The target is the archaeal large ribosomal subunit protein eL18.

Target sequence: MKTNPQLNQLIKILKEKAYQEQTPLWKDLARRLEKPTRNQAEVNISRINRHTSEDEIVLVPGKVLGSGSLDHKVQVAALDFSKQAEEKIKSAGGKCLDINLLMEENPQGSRIRIIE

Starting minibinder: NIIIEIIKIAIRITTMISRYVFDMLEEHEEEEEHHHHHHHHEEEEEMERLQFMMRILGAMERFLYRLLRAAQQ

Modelled complex:
Amino acid sequence: MKTNPQLNQLIKILKEKAYQEQTPLWKDLARRLEKPTRNQAEVNISRINRHTSEDEIVLVPGKVLGSGSLDHKVQVAALDFSKQAEEKIKSAGGKCLDINLLMEENPQGSRIRIIE
Amino acid sequence: NIIIEIIKIAIRITTMISRYVFDMLEEHEEEEEHHHHHHHHEEEEEMERLQFMMRILGAMERFLYRLLRAAQQ
């Protein structure tokens, strides 16, 4: 489990980015991550598969779990990935991203959606 | 490569300034939430300046990262 200081720093960085880029995405993600840890998302591969199309970028405000199958390429950013989830995403041609890396690579939040 | 290191230092400085400006912005927003019906003309001007600074800092950060990627190729 990630420590509270690291999560709090991420939340602050997300709010800063929202002001810098004038996009509500990062602020929305920060709000979702401010929820108590027990309420943070746990999203299975099957849900990602059902709710995304090829080449979409997905933000999960929590952990990605490995149940289900993924039949298309997606980039997924999350707080954490199970080993099985990581393997399935990479096998479909996608990437598992750290949220900080996603902000650096896509600061304006283009074509990103949140799934929880 | 010294050029890469200079760019990294510039990014760090820009990020530090962004953090400082953001802290000032958050403080102003909390004050406005508590003073709903007050007319704060000087406070609105300061908020506008801080928001403008954040946009410039964001553009600067994007530019510096483009320079960094170009220098690393």
């Amino acid at each position: 489990m990630k420590t509270n200081p690291q999560l709090n720093q991420l939340i602050k960085i997300l709010k800063e980015k929202a002001y810098q880029e004038q996009t509500p995405l990062w602020k929305d993600l920060a709000r979702r991550l401010e929820k108590p840890t027990r309420n943070q998302a746990e999203v299975n591969i099957s849900r990602i598969n059902r709710h995304t199309s090829e080449d979409e970028i997905v933000l999960v405000p929590g952990k990605v779990l490995g149940s289900g199958s993924l039949d298309h390429k997606v980039q997924v950013a999350a707080l954490d990935f199970s080993k099985q989830a990581e393997e399935k995403i990479k096998s479909a041609g996608g990437k598992c991203l750290d949220i900080n890396l996603l902000m650096e690579e896509n600061p304006q939040g283009s074509r990103i959606r949140i799934i929880e | 490569n010294i050029i890469i290191e200079i760019i990294k230092i510039a990014i760090r400085i820009t990020t530090m300034i962004s953090r400082y400006v953001f802290d000032m912005l958050e403080e102003h927003e909390e004050e406005e939430e508590h003073h709903h019906h007050h007319h704060h003309h000087e406070e609105e001007e300061e908020m506008e300046r801080l928001q403008f600074m954040m946009r410039i800092l964001g553009a600067m950060e994007r530019f510096l990262y483009r320079l960094l990627r170009a220098a690393q190729q």

All structures here are models, and the effects on binding are estimates drawn from them, untested by experiment.

The first step puts lysine in place of Arg62 and tyrosine in place of Arg69, both on the binder's second helix. Arg62 forms a salt bridge with the target's Glu21 and rests against Pro107, while Arg69 only grazes Glu104. The pair is predicted to be very harmful. No reliable bound arrangement emerges, so blaming the better-connected Arg62 is only an inference. The starting design remains the reference, on which changes are made until one improves on it.

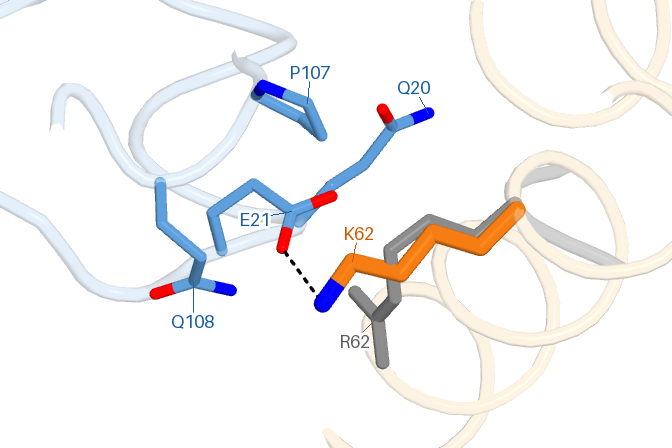
Lysine (orange) in place of binder Arg62 (gray), with target Gln20, Glu21, Pro107 and Gln108 (blue). Only one of the repeated predictions is pictured each time, with dashes for its possible hydrogen bonds; only those that persist from model to model count as bonds in the text.

Next come arginine in place of Glu29, on the first helix, and tyrosine in place of Arg55, on the second. Glu29 hydrogen-bonds to the target's Tyr19, and Arg55 lies against its Gln22. Predicted binding is sharply reduced. The binder cannot be placed with confidence, and either change could be responsible.

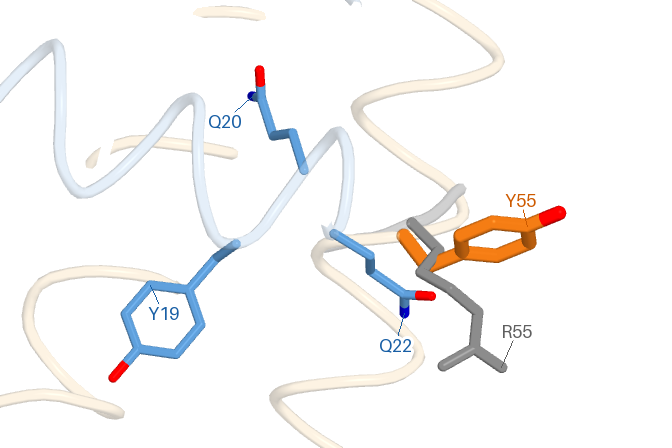
Tyrosine in place of Arg55, with target Tyr19, Gln20 and Gln22.

Arginine in place of Glu26 alters a first-helix residue that just brushes the target's Lys15. This is computed to be unfavorable. The new positive charge sits near the target's Lys12, so repulsion is the likely cause.

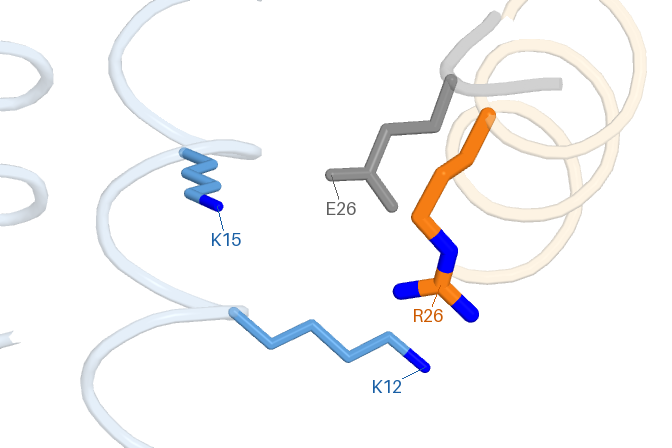
Arginine in place of Glu26, with target Lys12 and Lys15.

Tyrosine in place of Arg62 changes only the residue that meets the target's Glu21 and Pro107. The calculation strongly disfavors it. No convincing complex forms, plausibly because a neutral ring cannot replace the salt bridge.

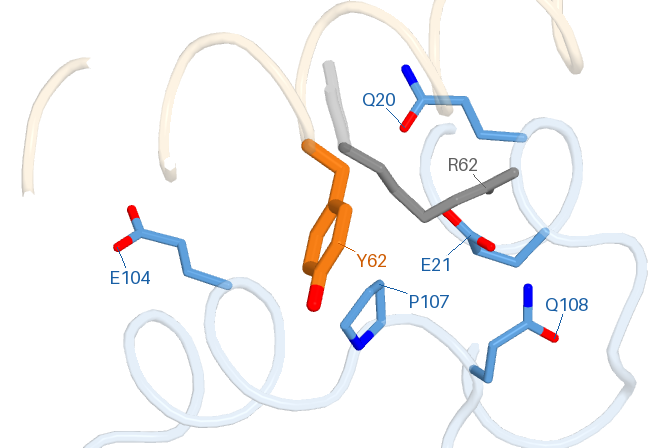
Tyrosine in place of Arg62, with target residues including Glu21 and Pro107.

The first helix then takes proline in place of Ser18 and valine in place of Arg19. The serine hydrogen-bonds to the target's Gln20, and the arginine pairs with its Glu16. Together the changes are predicted to impair binding severely, leaving the binder's position uncertain. Both remove polar groups, and proline may also distort the helix.

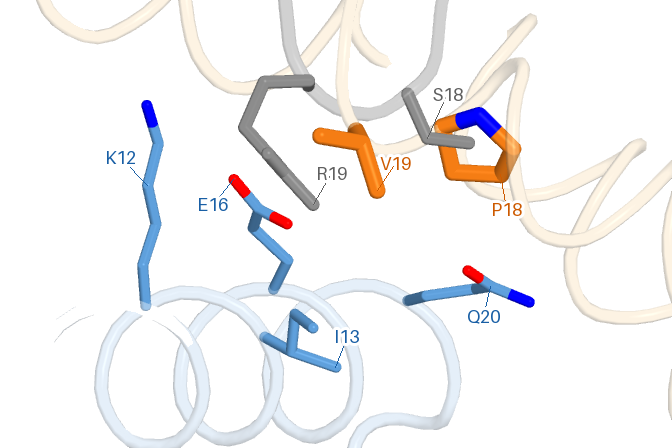
Proline and valine in place of Ser18 and Arg19, with target Lys12, Ile13, Glu16 and Gln20.

Asparagine in place of His35 falls in a binder loop, at a position with no lasting contact with the target. Predicted binding is essentially unchanged. The asparagine finds no partner either, and it is not kept.

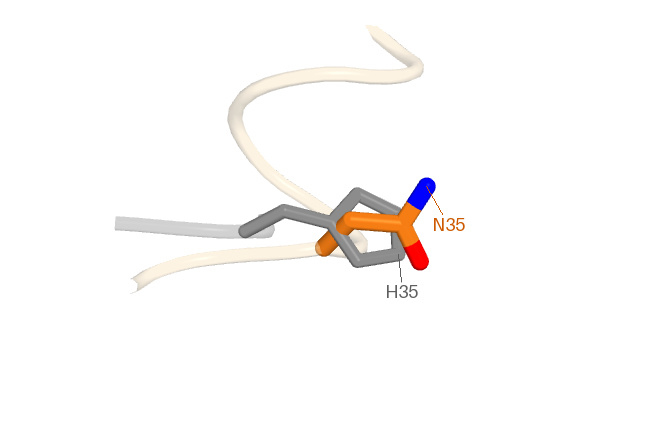
Asparagine in place of His35, with the old binder laid onto the new pose and no target residue near enough to draw.

The following step combines histidine in place of Arg19 with phenylalanine in place of Tyr65. Arg19 has its salt bridge to the target's Glu16, whereas Tyr65, on the second helix, holds nothing consistently. The pair is predicted to be helpful and becomes the reference. His19 hydrogen-bonds to Glu16 and lies against it, and Phe65 settles on the target's Glu104. Closer packing at either site could explain the gain.

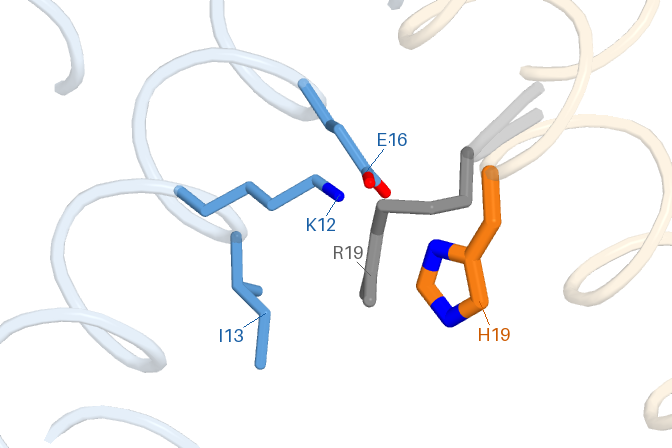
Histidine in place of Arg19, with target Lys12, Ile13 and Glu16.

On the second helix, arginine in place of Met54 comes with tyrosine in place of Glu61. Met54 nestles among the target's Glu16, Tyr19 and Gln20, and Glu61 forms a salt bridge with its Lys17. Predicted binding is greatly reduced, with no dependable complex to inspect. A charge in the methionine's packed site may be costly, as may the bulk of the tyrosine.

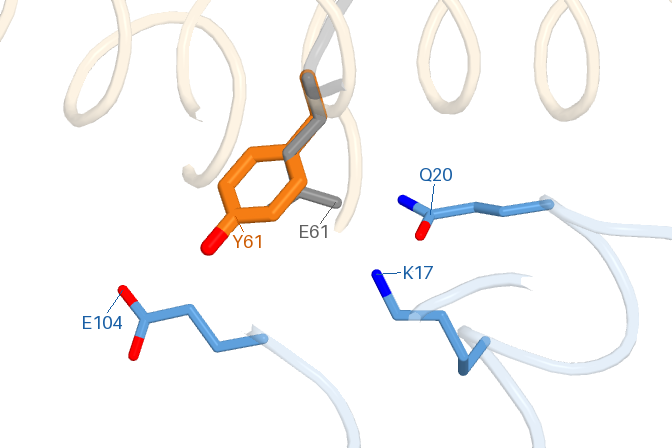
Tyrosine in place of Glu61, laid onto the earlier design's pose, with target Lys17, Gln20 and Glu104.

Histidine in place of Leu57 affects a second-helix residue with no regular partner on the target. It is predicted to impair binding. The histidine has no partner either, so the contacts do not explain this; perhaps leucine supports the binder's own fold.

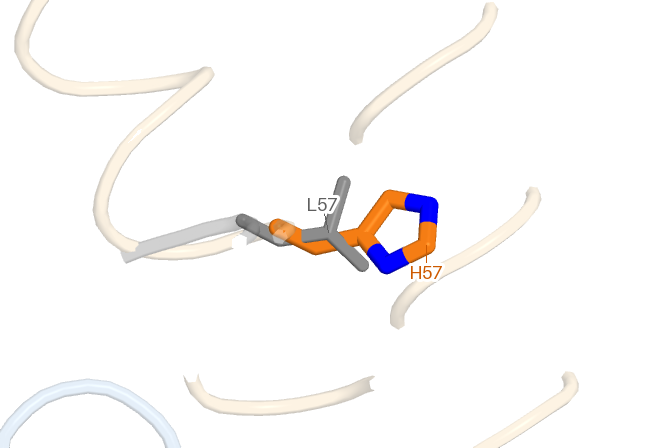
Histidine in place of Leu57, with no target residue close enough to show.

Tyrosine in place of Leu25 is then paired with glutamine in place of Arg55. Leu25, on the first helix, leans on the target's Tyr19, and Arg55 now hydrogen-bonds to Gln22 as well as touching it. The combination is computed to be highly unfavorable and gives no well-defined binding mode. Crowding at Tyr19 or a poorer reach to Gln22 could account for it.

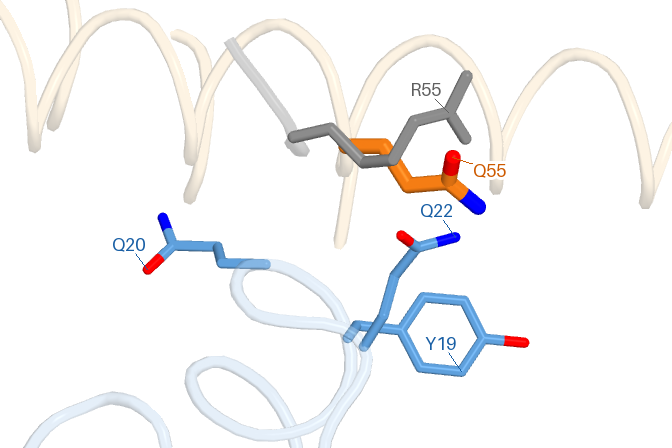
Glutamine in place of Arg55, with target Tyr19, Gln20 and Gln22.

Tyrosine in place of Arg62 returns on the current reference, where the arginine bridges to the target's Glu21 and touches Pro107 and Gln108. It is predicted to be harmful, though less drastically than before. The ring keeps only Pro107, and the binder's Glu61 loses its bridge to Lys17. The target's Glu105 gains packing from Phe65 and a salt bridge from Arg69, apparently too little compensation.

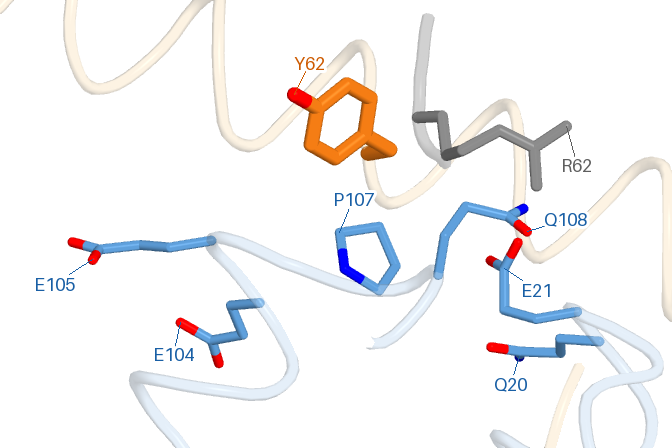
Tyrosine in place of Arg62, with target residues including Glu21, Glu105, Pro107 and Gln108.

Another step brings glutamine in place of Met54 and serine in place of Arg62. The methionine covers the target's Glu16, Tyr19 and Gln20, and the arginine its Glu21, Pro107 and Gln108. This is heavily disfavored by the calculation, and the binder finds no clear seat. Serine is too short and lacks the charge to do the arginine's job, while glutamine may be too polar for its site.

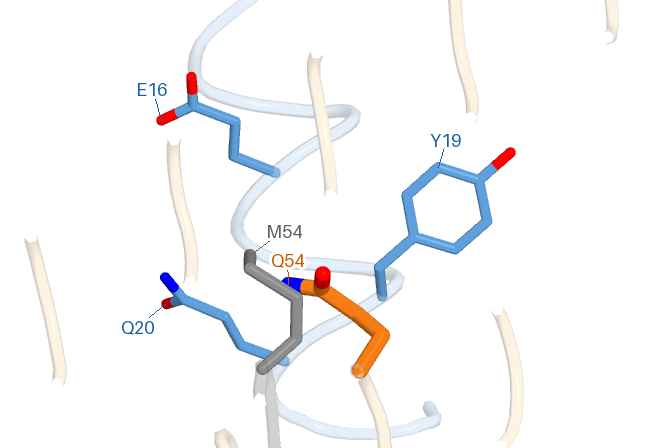
Glutamine in place of Met54, with target Glu16, Tyr19 and Gln20.

Lysine in place of Glu61 and tyrosine in place of Phe65 alter the residues that meet the target's Lys17 and Glu104, respectively. Predicted binding is much reduced. Lys61 sets a positive charge beside Lys17, and Tyr65 scarcely reaches Glu104. Either could outweigh the salt bridge that appears between the binder's Glu26 and the target's Lys12.

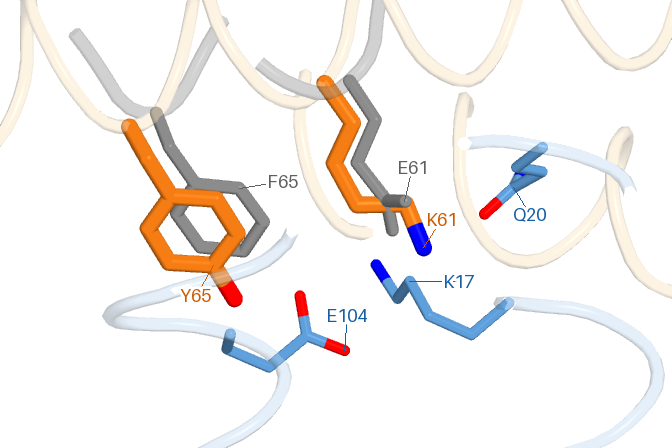
Lysine and tyrosine in place of Glu61 and Phe65, with target Lys17, Gln20 and Glu104.

Next are arginine in place of Glu5 and leucine in place of Glu61. Glu5, early in the first helix, makes no persistent contact, while Glu61 pairs with the target's Lys17. The changes are predicted to improve binding, and both enter the reference. Arg5 stays free of the target, and Leu61 only skims its Gln20. Elsewhere, the binder's Met54 leaves Gln20, while Ser18 and His19 each gain a hydrogen bond to the target's Glu16, the latter involving backbone. The Lys17 bridge thus seems dispensable, and a small reseating may explain the gain, though neither change can be credited alone.

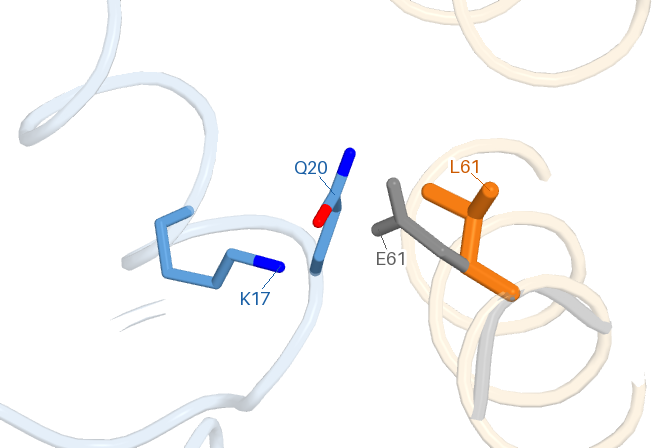
Leucine in place of Glu61, with target Lys17 and Gln20.

Valine in place of Phe22 is tried with leucine in place of Met54. Phe22, on the first helix, spreads across the target's Lys12, Lys15, Glu16 and Tyr19, and Met54 touches Glu16 and Tyr19. The pair is predicted to be very harmful, yielding no trustworthy complex. A small, branched valine probably cannot cover the surface that the ring does, although this step alone cannot separate the changes.

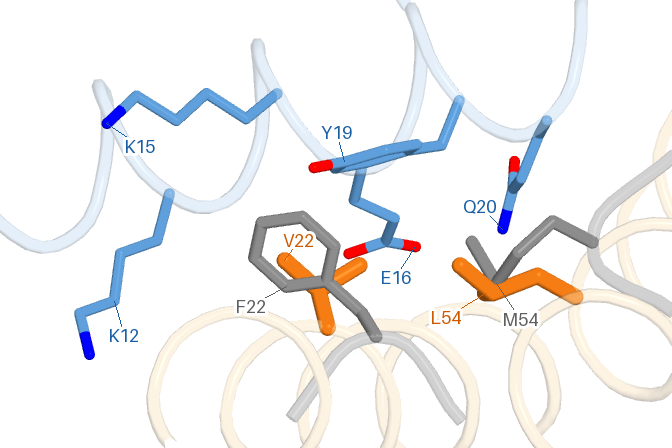
Valine and leucine in place of Phe22 and Met54, with target Lys12, Lys15, Glu16, Tyr19 and Gln20.

Tyrosine in place of Thr15 and asparagine in place of Glu26 change first-helix residues that lightly touch the target's Glu16 and Lys12, respectively. Predicted binding is about the same, so the reference stands. Tyr15 gains a hydrogen bond to the target's Glu104, but Asn26 has no stable contact. The binder also loses the His19 backbone bond to Glu16, the Arg55 bond to Gln22 and the Arg62 contact with Gln108, so gains and losses may cancel.

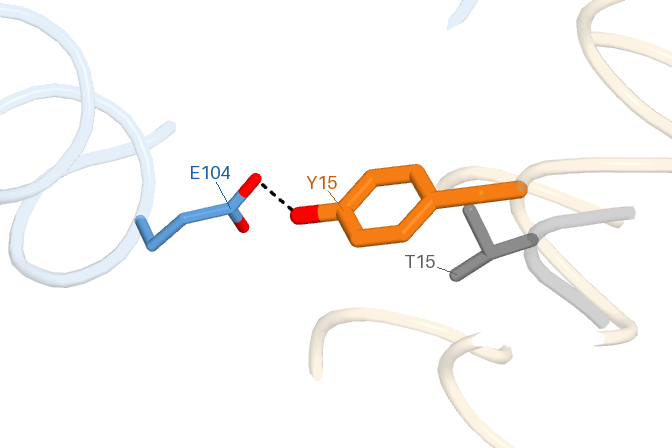
Tyrosine in place of Thr15, with target Glu104.

Leucine in place of Met54 is then made alone, where the methionine lies against the target's Glu16 and Tyr19. The calculation favors it, and it is kept. Leucine touches only Tyr19, so added contact at this position is not the explanation; a less flexible hydrophobic side chain may simply fit at lower cost. This also points to the valine at position 22 as the source of the earlier pair's loss.

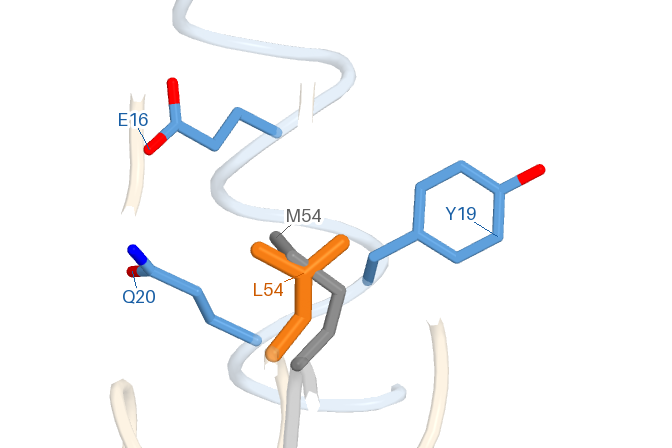
Leucine in place of Met54, with target Glu16, Tyr19 and Gln20.

The best design carries Arg5, His19, Leu54, Leu61 and Phe65. Its predicted binding is greatly improved over the start, and its interface is modeled with confidence.

Final sequence: NIIIRIIKIAIRITTMISHYVFDMLEEHEEEEEHHHHHHHHEEEEEMERLQFMLRILGAMLRFLFRLLRAAQQ

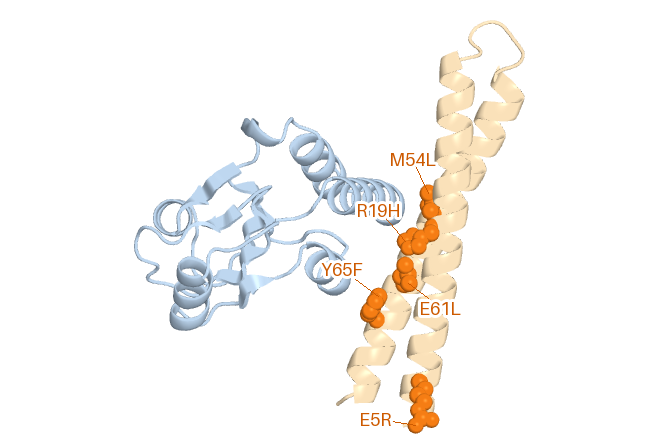
The final complex, with the target pale blue, the binder pale orange and side chains that differ from the start as orange spheres.

The predictions favor a binder that covers the target helix from Lys12 to Glu21 with a hydrophobic center and a polar rim. At the center, the binder's aromatic Phe22 and aliphatic Leu25 and Leu54 gather with Gln51 around the target's Tyr19. On the rim, Ser18 and His19 hydrogen-bond to the target's Glu16, Ser18 also to Gln20, Glu29 to Tyr19 and Arg55 to Gln22. The binder's acidic Asp23 and Glu26 answer Lys12, while its Arg62 supplies the charge for Glu21 and the reach for Pro107 and Gln108. Phe65 against the target's Glu104 and leucine at binder position 61 are favored too, though each, like His19, is supported only as part of a pair.

The calculations argue against shrinking the binder's Phe22, replacing its Arg62, putting histidine at position 57, or bringing positive charge near the target's Lys12 and probably Lys17. Proline at binder position 18, polar or charged residues at 54 and replacements for Arg55 also look unfavorable, on the weaker evidence of paired changes.